Engineer: The target is a transcriptional regulator from Pseudoalteromonadaceae, possibly just one domain of it: MKNNALKKAINIFGDQTSLSKAIGCSQQNISYWLKTGKVAADKVIPLERATGIPRYEFRPDIFPDDNDNNKRAA

The binder is a nanobody, numbered sequentially along its chain, and starts as: QVQLVESGGGLVQAGGSLRLSCAASGRGFRIIITGWFRQAPGKERDIVAAIKIDSGNTYYADSVKGRFTISRDNAKNTVYLQMNSLKPEDTAVYYCNASSLDLLTGLFESSWGQGTQVTVSS

Folding the sequences together gives this model.
Amino acid sequence: MKNNALKKAINIFGDQTSLSKAIGCSQQNISYWLKTGKVAADKVIPLERATGIPRYEFRPDIFPDDNDNNKRAA
Amino acid sequence: QVQLVESGGGLVQAGGSLRLSCAASGRGFRIIITGWFRQAPGKERDIVAAIKIDSGNTYYADSVKGRFTISRDNAKNTVYLQMNSLKPEDTAVYYCNASSLDLLTGLFESSWGQGTQVTVSS
Repeated sequence: MKNNALKKAINIFGDQTSLSKAIGCSQQNISYWLKTGKVAADKVIPLERATGIPRYEFRPDIFPDDNDNNKRAA
Repeated sequence: QVQLVESGGGLVQAGGSLRLSCAASGRGFRIIITGWFRQAPGKERDIVAAIKIDSGNTYYADSVKGRFTISRDNAKNTVYLQMNSLKPEDTAVYYCNASSLDLLTGLFESSWGQGTQVTVSS
């Protein structure tokens, strides 16, 4: 699994420690997810709320892309 | 709750420039990150640029690096996206997103503006 979304989140926050505080985990958790390419399922919504990056960019296996279903909230 | 109002969109010829504004209002929060996202018809909403309000740290998507600049005016609670050397593929609705801390709960909340259309003609 690619970890591009997690890298974007880290770059937005500036470092792994700042991101970890924002989503309620350790810097070591973030380092681990970079290695595995897979963020923990329970941190996907916190990541979306902290960065605006859609949940399906972090874990498309859990959160399908709404564009494929052609639905938009206004 | 954070309210966000985008402005500055419009129609422009390729090679032209636009400046988008995202003005934030409301009480009981502290904005941490403001980002610009864009969505063309039938495509995913993609991040364009973001700025961490306290540090000024910025992020740009590869497709806009060197052409777009995100900046802030903290006194006005406003974030700008300067878009230069515009291309037809930049055509999209541009959305402002704020990630803010609710001062009561200490939890992040995400807020979106209504969107502003940017159309770049060849």

Where do they meet?

Analyst: On a mostly helical surface. The binder's CDR1 and CDR2 gather around the target's Ile12 and Phe13, while CDR3 lies against the target's Ala22 and Arg49 to Thr51. Framework residues reach the target's Gly52 and Ile53, among others. Every structure here, and every rise, fall or tie, is computed rather than measured.

Engineer: The binder's Ser99, in CDR3, rests on the target's Ala50 and hydrogen-bonds to the backbone of Arg49, Ala50 and Thr51. Gain, loss or no change from S99W?

Analyst: A large predicted loss. The variant has no reliable placement on the target. Serine sits close to the target's backbone, which probably leaves no room for an indole ring.

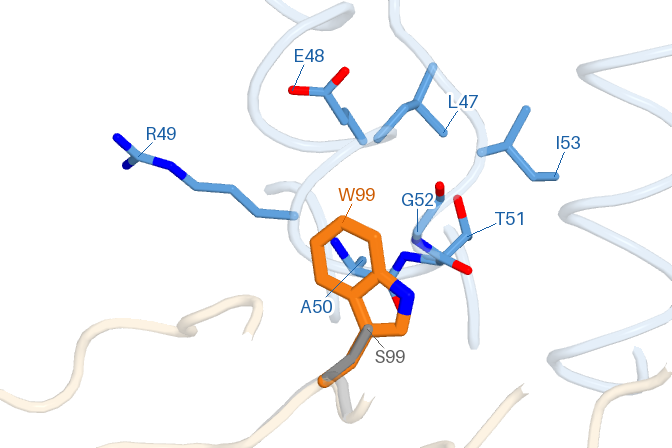
S99W laid onto the earlier pose near the target's Arg49 to Thr51, with the old side chain gray, the new one orange and target residues blue. In every panel, a dashed line is a polar contact in that particular model; the description keeps to bonds found in a majority of the models.

Engineer: The binder's Asn97, also in CDR3, only grazes the target's Thr51 and Gly52. Is the interaction likely to be reinforced by N97L?

Analyst: No, likely left as is, so the baseline stays. Leucine settles against Thr51 and the pose shifts. The binder's Lys52 and Ser110 gain hydrogen bonds, but its Phe37 leaves the target's Gly52 and its Lys52 stops leaning on Phe13. These changes may cancel out.

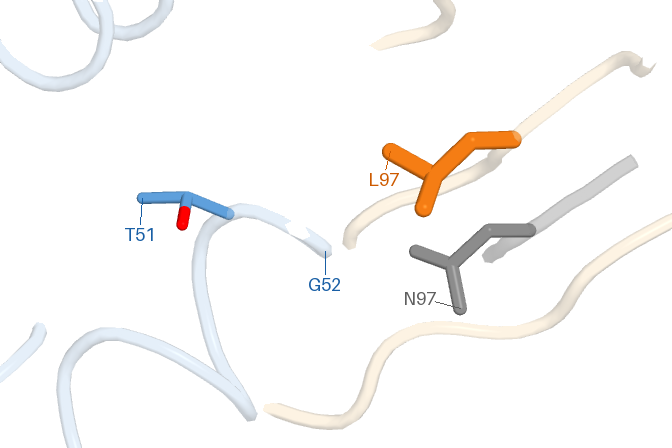
N97L beside the target's Thr51 and Gly52.

Engineer: Does S99E, replacing the serine bonded to the target's backbone, bind less or more avidly than the baseline?

Analyst: Far less avidly, by prediction, and no convincing complex emerges. Glutamate is longer than serine, and its carboxylate cannot donate hydrogen bonds to backbone carbonyls, so both size and charge may hurt.

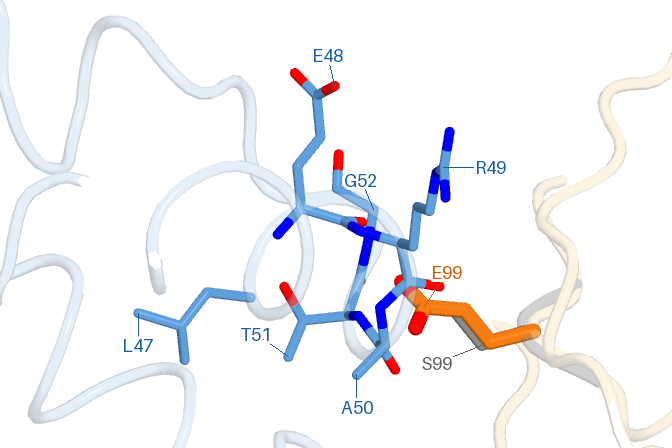
S99E laid onto the earlier pose near the target's Glu48 to Gly52.

Engineer: N97D changes the asparagine skimming the target's Thr51 and Gly52. Gain, loss or no change?

Analyst: A large computed loss, with the docking left uncertain. Aspartate is almost the same shape as asparagine, and leucine is tolerated, so the likely problem is a negative charge partly shielded from water.

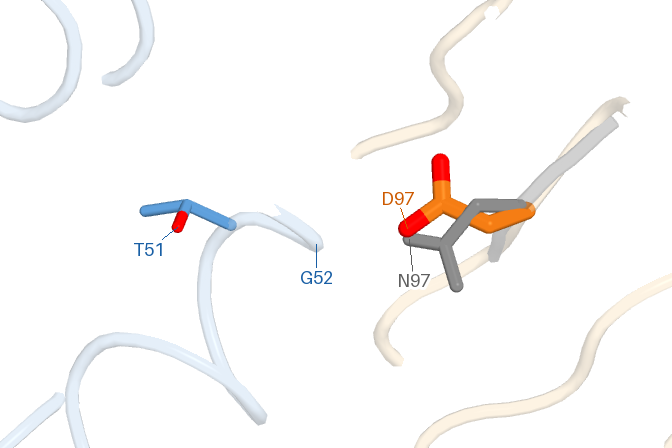
N97D laid onto the earlier pose beside the target's Thr51 and Gly52.

Engineer: Is the interaction likely to be reinforced by S99D, at the serine against the target's Arg49 to Thr51?

Analyst: No, likely undermined, and badly. Again there is no dependable pose. Shortening the acid does not help, suggesting that even aspartate is too big or too charged for this spot.

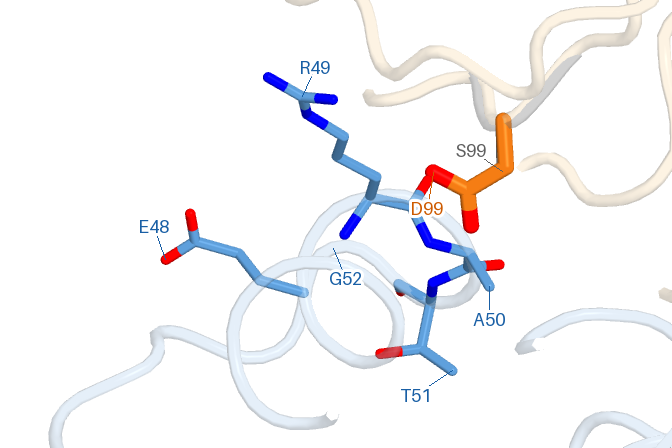
S99D laid onto the earlier pose near the target's Glu48 to Gly52.

Engineer: The binder's Lys52, in CDR2, leans on the target's Phe13. Does K52Y bind less or more avidly?

Analyst: Much less avidly, the predictions say, and its position on the target is unresolved. Two aromatic rings can pair well, but a rigid tyrosine may not fit where lysine's flexible chain does.

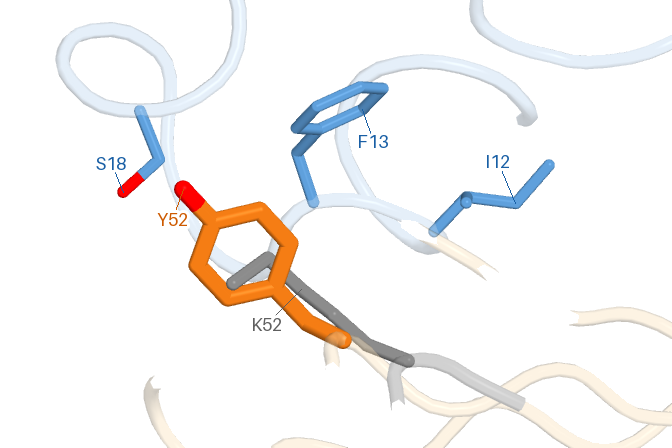
K52Y near the target's Ile12, Phe13 and Ser18.

Engineer: The binder's Ile33, in CDR1, touches the target's Ile12 and Phe13. Gain, loss or no change from I33V?

Analyst: A large predicted gain, and this becomes the baseline. Valine keeps both contacts, and elsewhere the binder's Tyr95 meets the target's Arg72. The contacts hardly explain so large an effect, though shedding a methyl group may let the hydrophobic surfaces seat more comfortably.

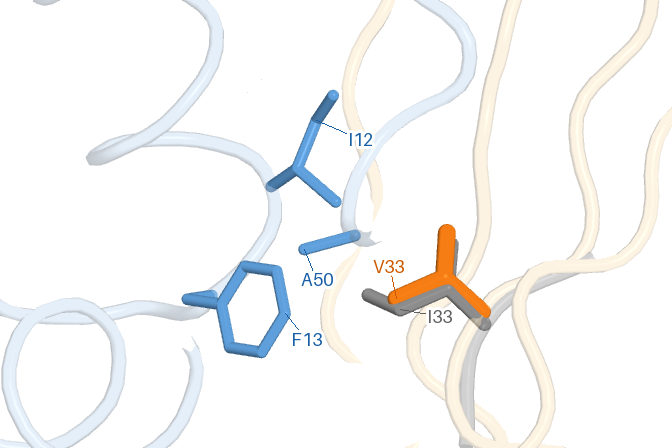
I33V with the target's Ile12, Phe13 and Ala50.

Engineer: In this baseline, the binder's Phe108, in CDR3, lies against the target's Ala22 and Ala50. Is F108M likely to reinforce the interaction?

Analyst: Yes, likely reinforced, and it is carried forward alongside I33V. Methionine retains only the Ala50 contact. The binder's Phe37 also loses the target's Ile53, and its Tyr95 loses Arg72. Lost contacts do not account for an improvement, but a flexible hydrophobic chain may fit better than a ring.

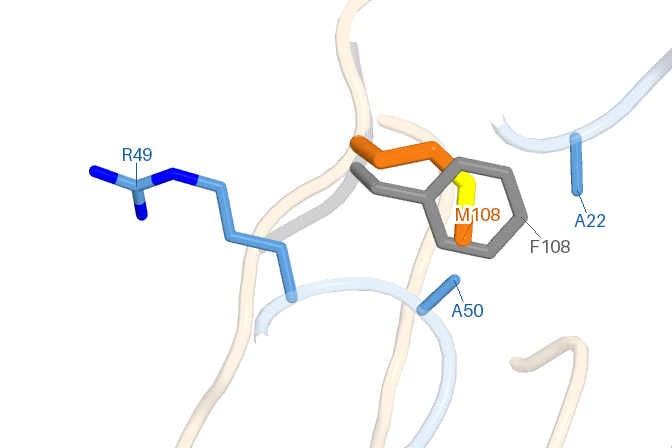
F108M with the target's Ala22, Arg49 and Ala50.

Engineer: The binder's Ser110, in CDR3, rests against the target's Arg49. Does S110T bind less or more avidly?

Analyst: About equally avidly, as modelled, so serine stays. Threonine makes the same contact and remains a small, neutral alcohol. Its extra methyl seems to matter little.

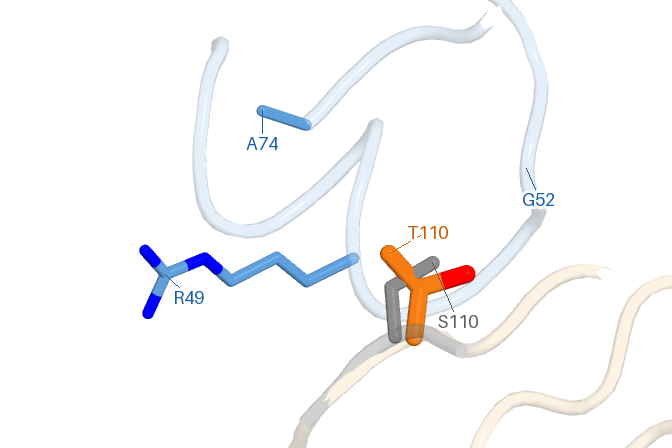
S110T near the target's Arg49 and Gly52.

Engineer: The binder's Met108 now touches the target's Ala50. Gain, loss or no change from M108A?

Analyst: A large predicted loss. The pose shifts, bringing alanine against the target's Phe13, Ala22 and Ala50, with a backbone hydrogen bond to Ala22. The binder's Asp46 forms a salt bridge with the target's Lys8, and its Ser110 hydrogen-bonds to Arg49. But in CDR2, Asn57 loses its bonds to the target's Asn11 and Ile12 backbone, and Tyr59 leaves Ile12. Methionine's bulk may hold the binder at an angle that preserves that grip.

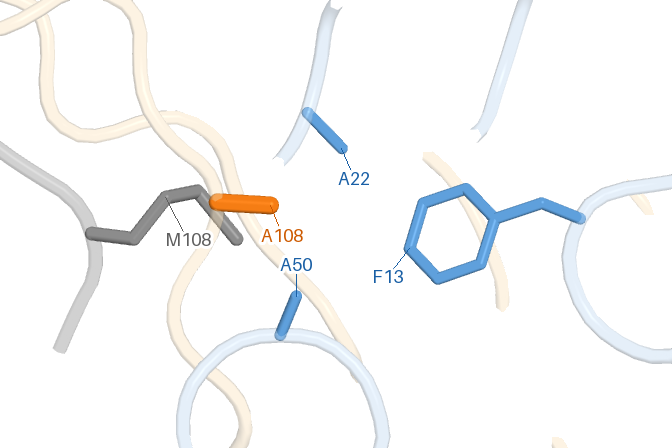
M108A with the target's Phe13, Ala22 and Ala50.

Engineer: Is the interaction likely to be reinforced by S110Y, at the serine touching the target's Arg49?

Analyst: No, likely undermined severely, with no trustworthy pose. Tyrosine can stack against arginine, but this position may only have room for something about the size of threonine.

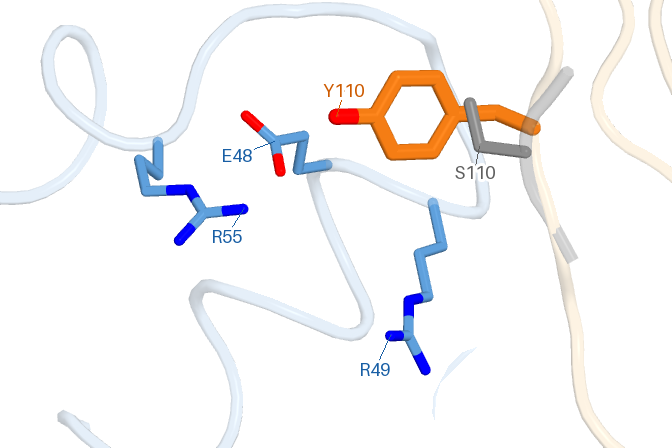
S110Y near the target's Glu48, Arg49 and Arg55.

Engineer: The binder's Asn57 hydrogen-bonds to the backbone of the target's Asn11 and Ile12. Does N57S bind less or more avidly?

Analyst: It is expected to bind far less avidly. Serine merely brushes the target's Gly14, and the backbone bonds disappear, presumably because it lacks the amide's reach. The same bonds vanish with M108A, which supports their importance.

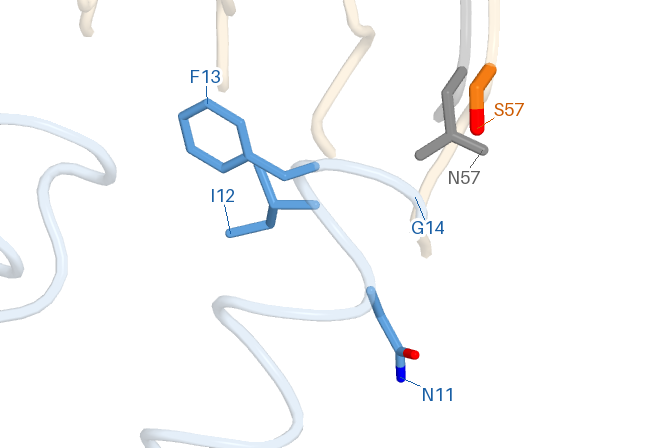
N57S beside the target's Asn11 to Gly14.

Engineer: The binder's Ser99 currently rests on the target's Ala50 and bonds to the backbone of Arg49 and Ala50. Gain, loss or no change from S99G?

Analyst: A predicted gain, and it joins the baseline. Glycine gives up those hydrogen bonds and makes only faint contact with Arg49 and Ala50. Since every larger replacement fares poorly, space or backbone freedom probably matters more here than the hydroxyl.

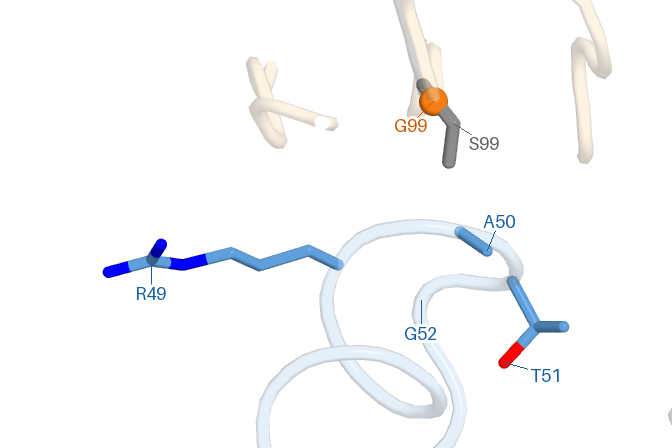
S99G beside the target's Arg49 to Gly52.

Engineer: The binder's Ser110 still touches the target's Arg49. Is S110D likely to reinforce the interaction?

Analyst: No, likely undermined by a wide margin, and no clear binding arrangement is found. A salt bridge with Arg49 is conceivable, but the target's Glu48 is next door, and the cost of stripping water from a carboxylate may outweigh any attraction.

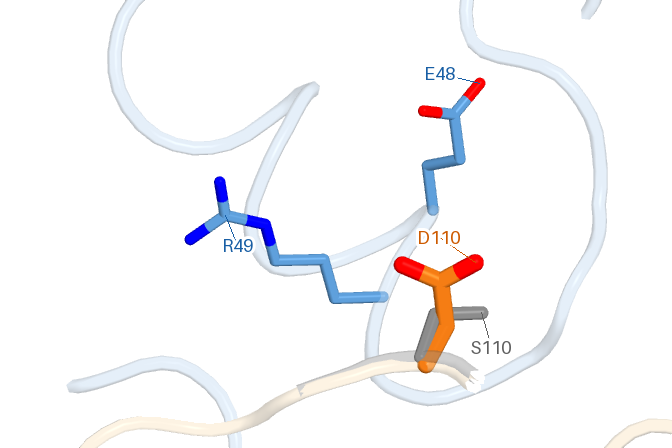
S110D laid onto the earlier pose near the target's Glu48 and Arg49.

Engineer: The binder's Val33 contacts the target's Ile12 and Phe13. With Met108 and Gly99 in place, does V33I bind less or more avidly?

Analyst: Far less avidly, in the prediction. Isoleucine touches the same residues, so the contacts offer no explanation. The preference for valine holds in both backgrounds, which suggests a tight fit.

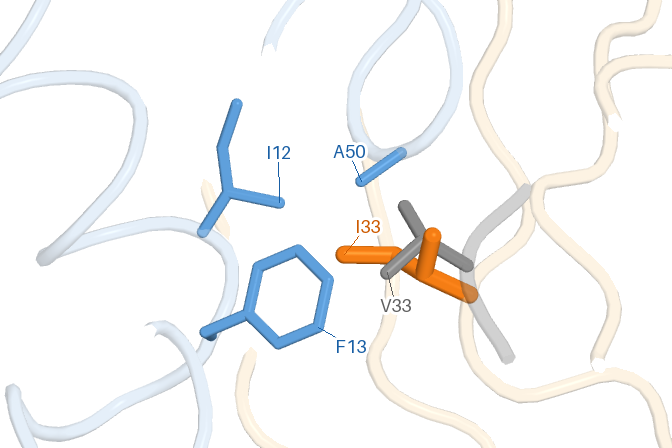
V33I with the target's Ile12, Phe13 and Ala50.

Engineer: The binder's own Ala50, in CDR2, sits against the target's Ile12. Gain, loss or no change from A50S?

Analyst: A large computed loss, and the binder cannot be placed with confidence. The added hydroxyl probably crowds a hydrophobic contact where it has no hydrogen-bond partner.

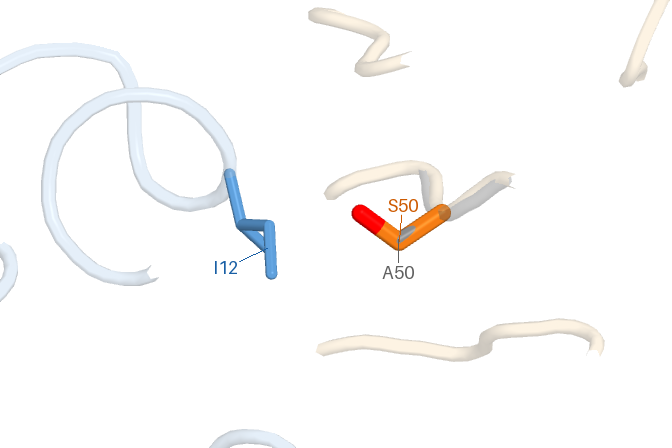
A50S laid onto the earlier pose beside the target's Ile12.

Engineer: Which design comes out best overall?

Analyst: I33V+F108M+S99G, predicted to be far better than the start, with a confidently modelled interface. Its sequence is: QVQLVESGGGLVQAGGSLRLSCAASGRGFRIIVTGWFRQAPGKERDIVAAIKIDSGNTYYADSVKGRFTISRDNAKNTVYLQMNSLKPEDTAVYYCNAGSLDLLTGLMESSWGQGTQVTVSS

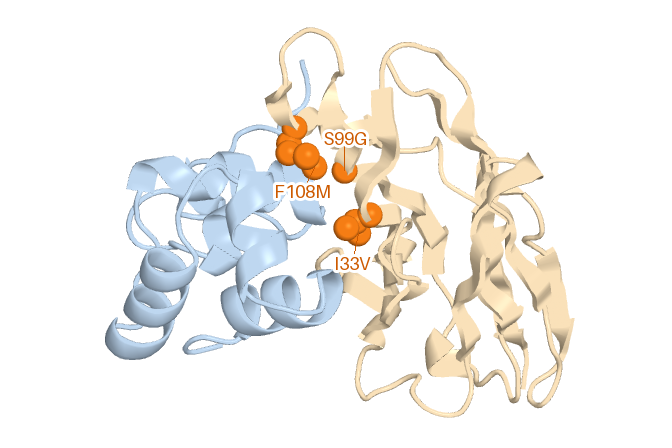
The whole final complex, with the target pale blue, the binder pale orange and the side chains that differ from the start as orange spheres.

Engineer: What does this target want from a binder?

Analyst: The predictions favor a snug hydrophobic fit around the target's Ile12 and Phe13. On the binder, that means valine at 33, alanine at 50 and lysine's flexible chain at 52, helped by Ile32, Ile47 and Tyr59. The binder's Asn57 supplies an amide long enough to reach the target's backbone.

Facing the target's Arg49 and Ala50, they favor glycine at binder position 99, methionine at 108 and a small neutral side chain, serine or threonine, at 110. Position 97 accepts asparagine or leucine.

They argue against acids at binder positions 97, 99 and 110, aromatic bulk at 52, 99 and 110, shrinking 57 to serine or 108 to alanine, and even an extra methyl at 33 or hydroxyl at 50. Fit appears to matter more here than adding contacts.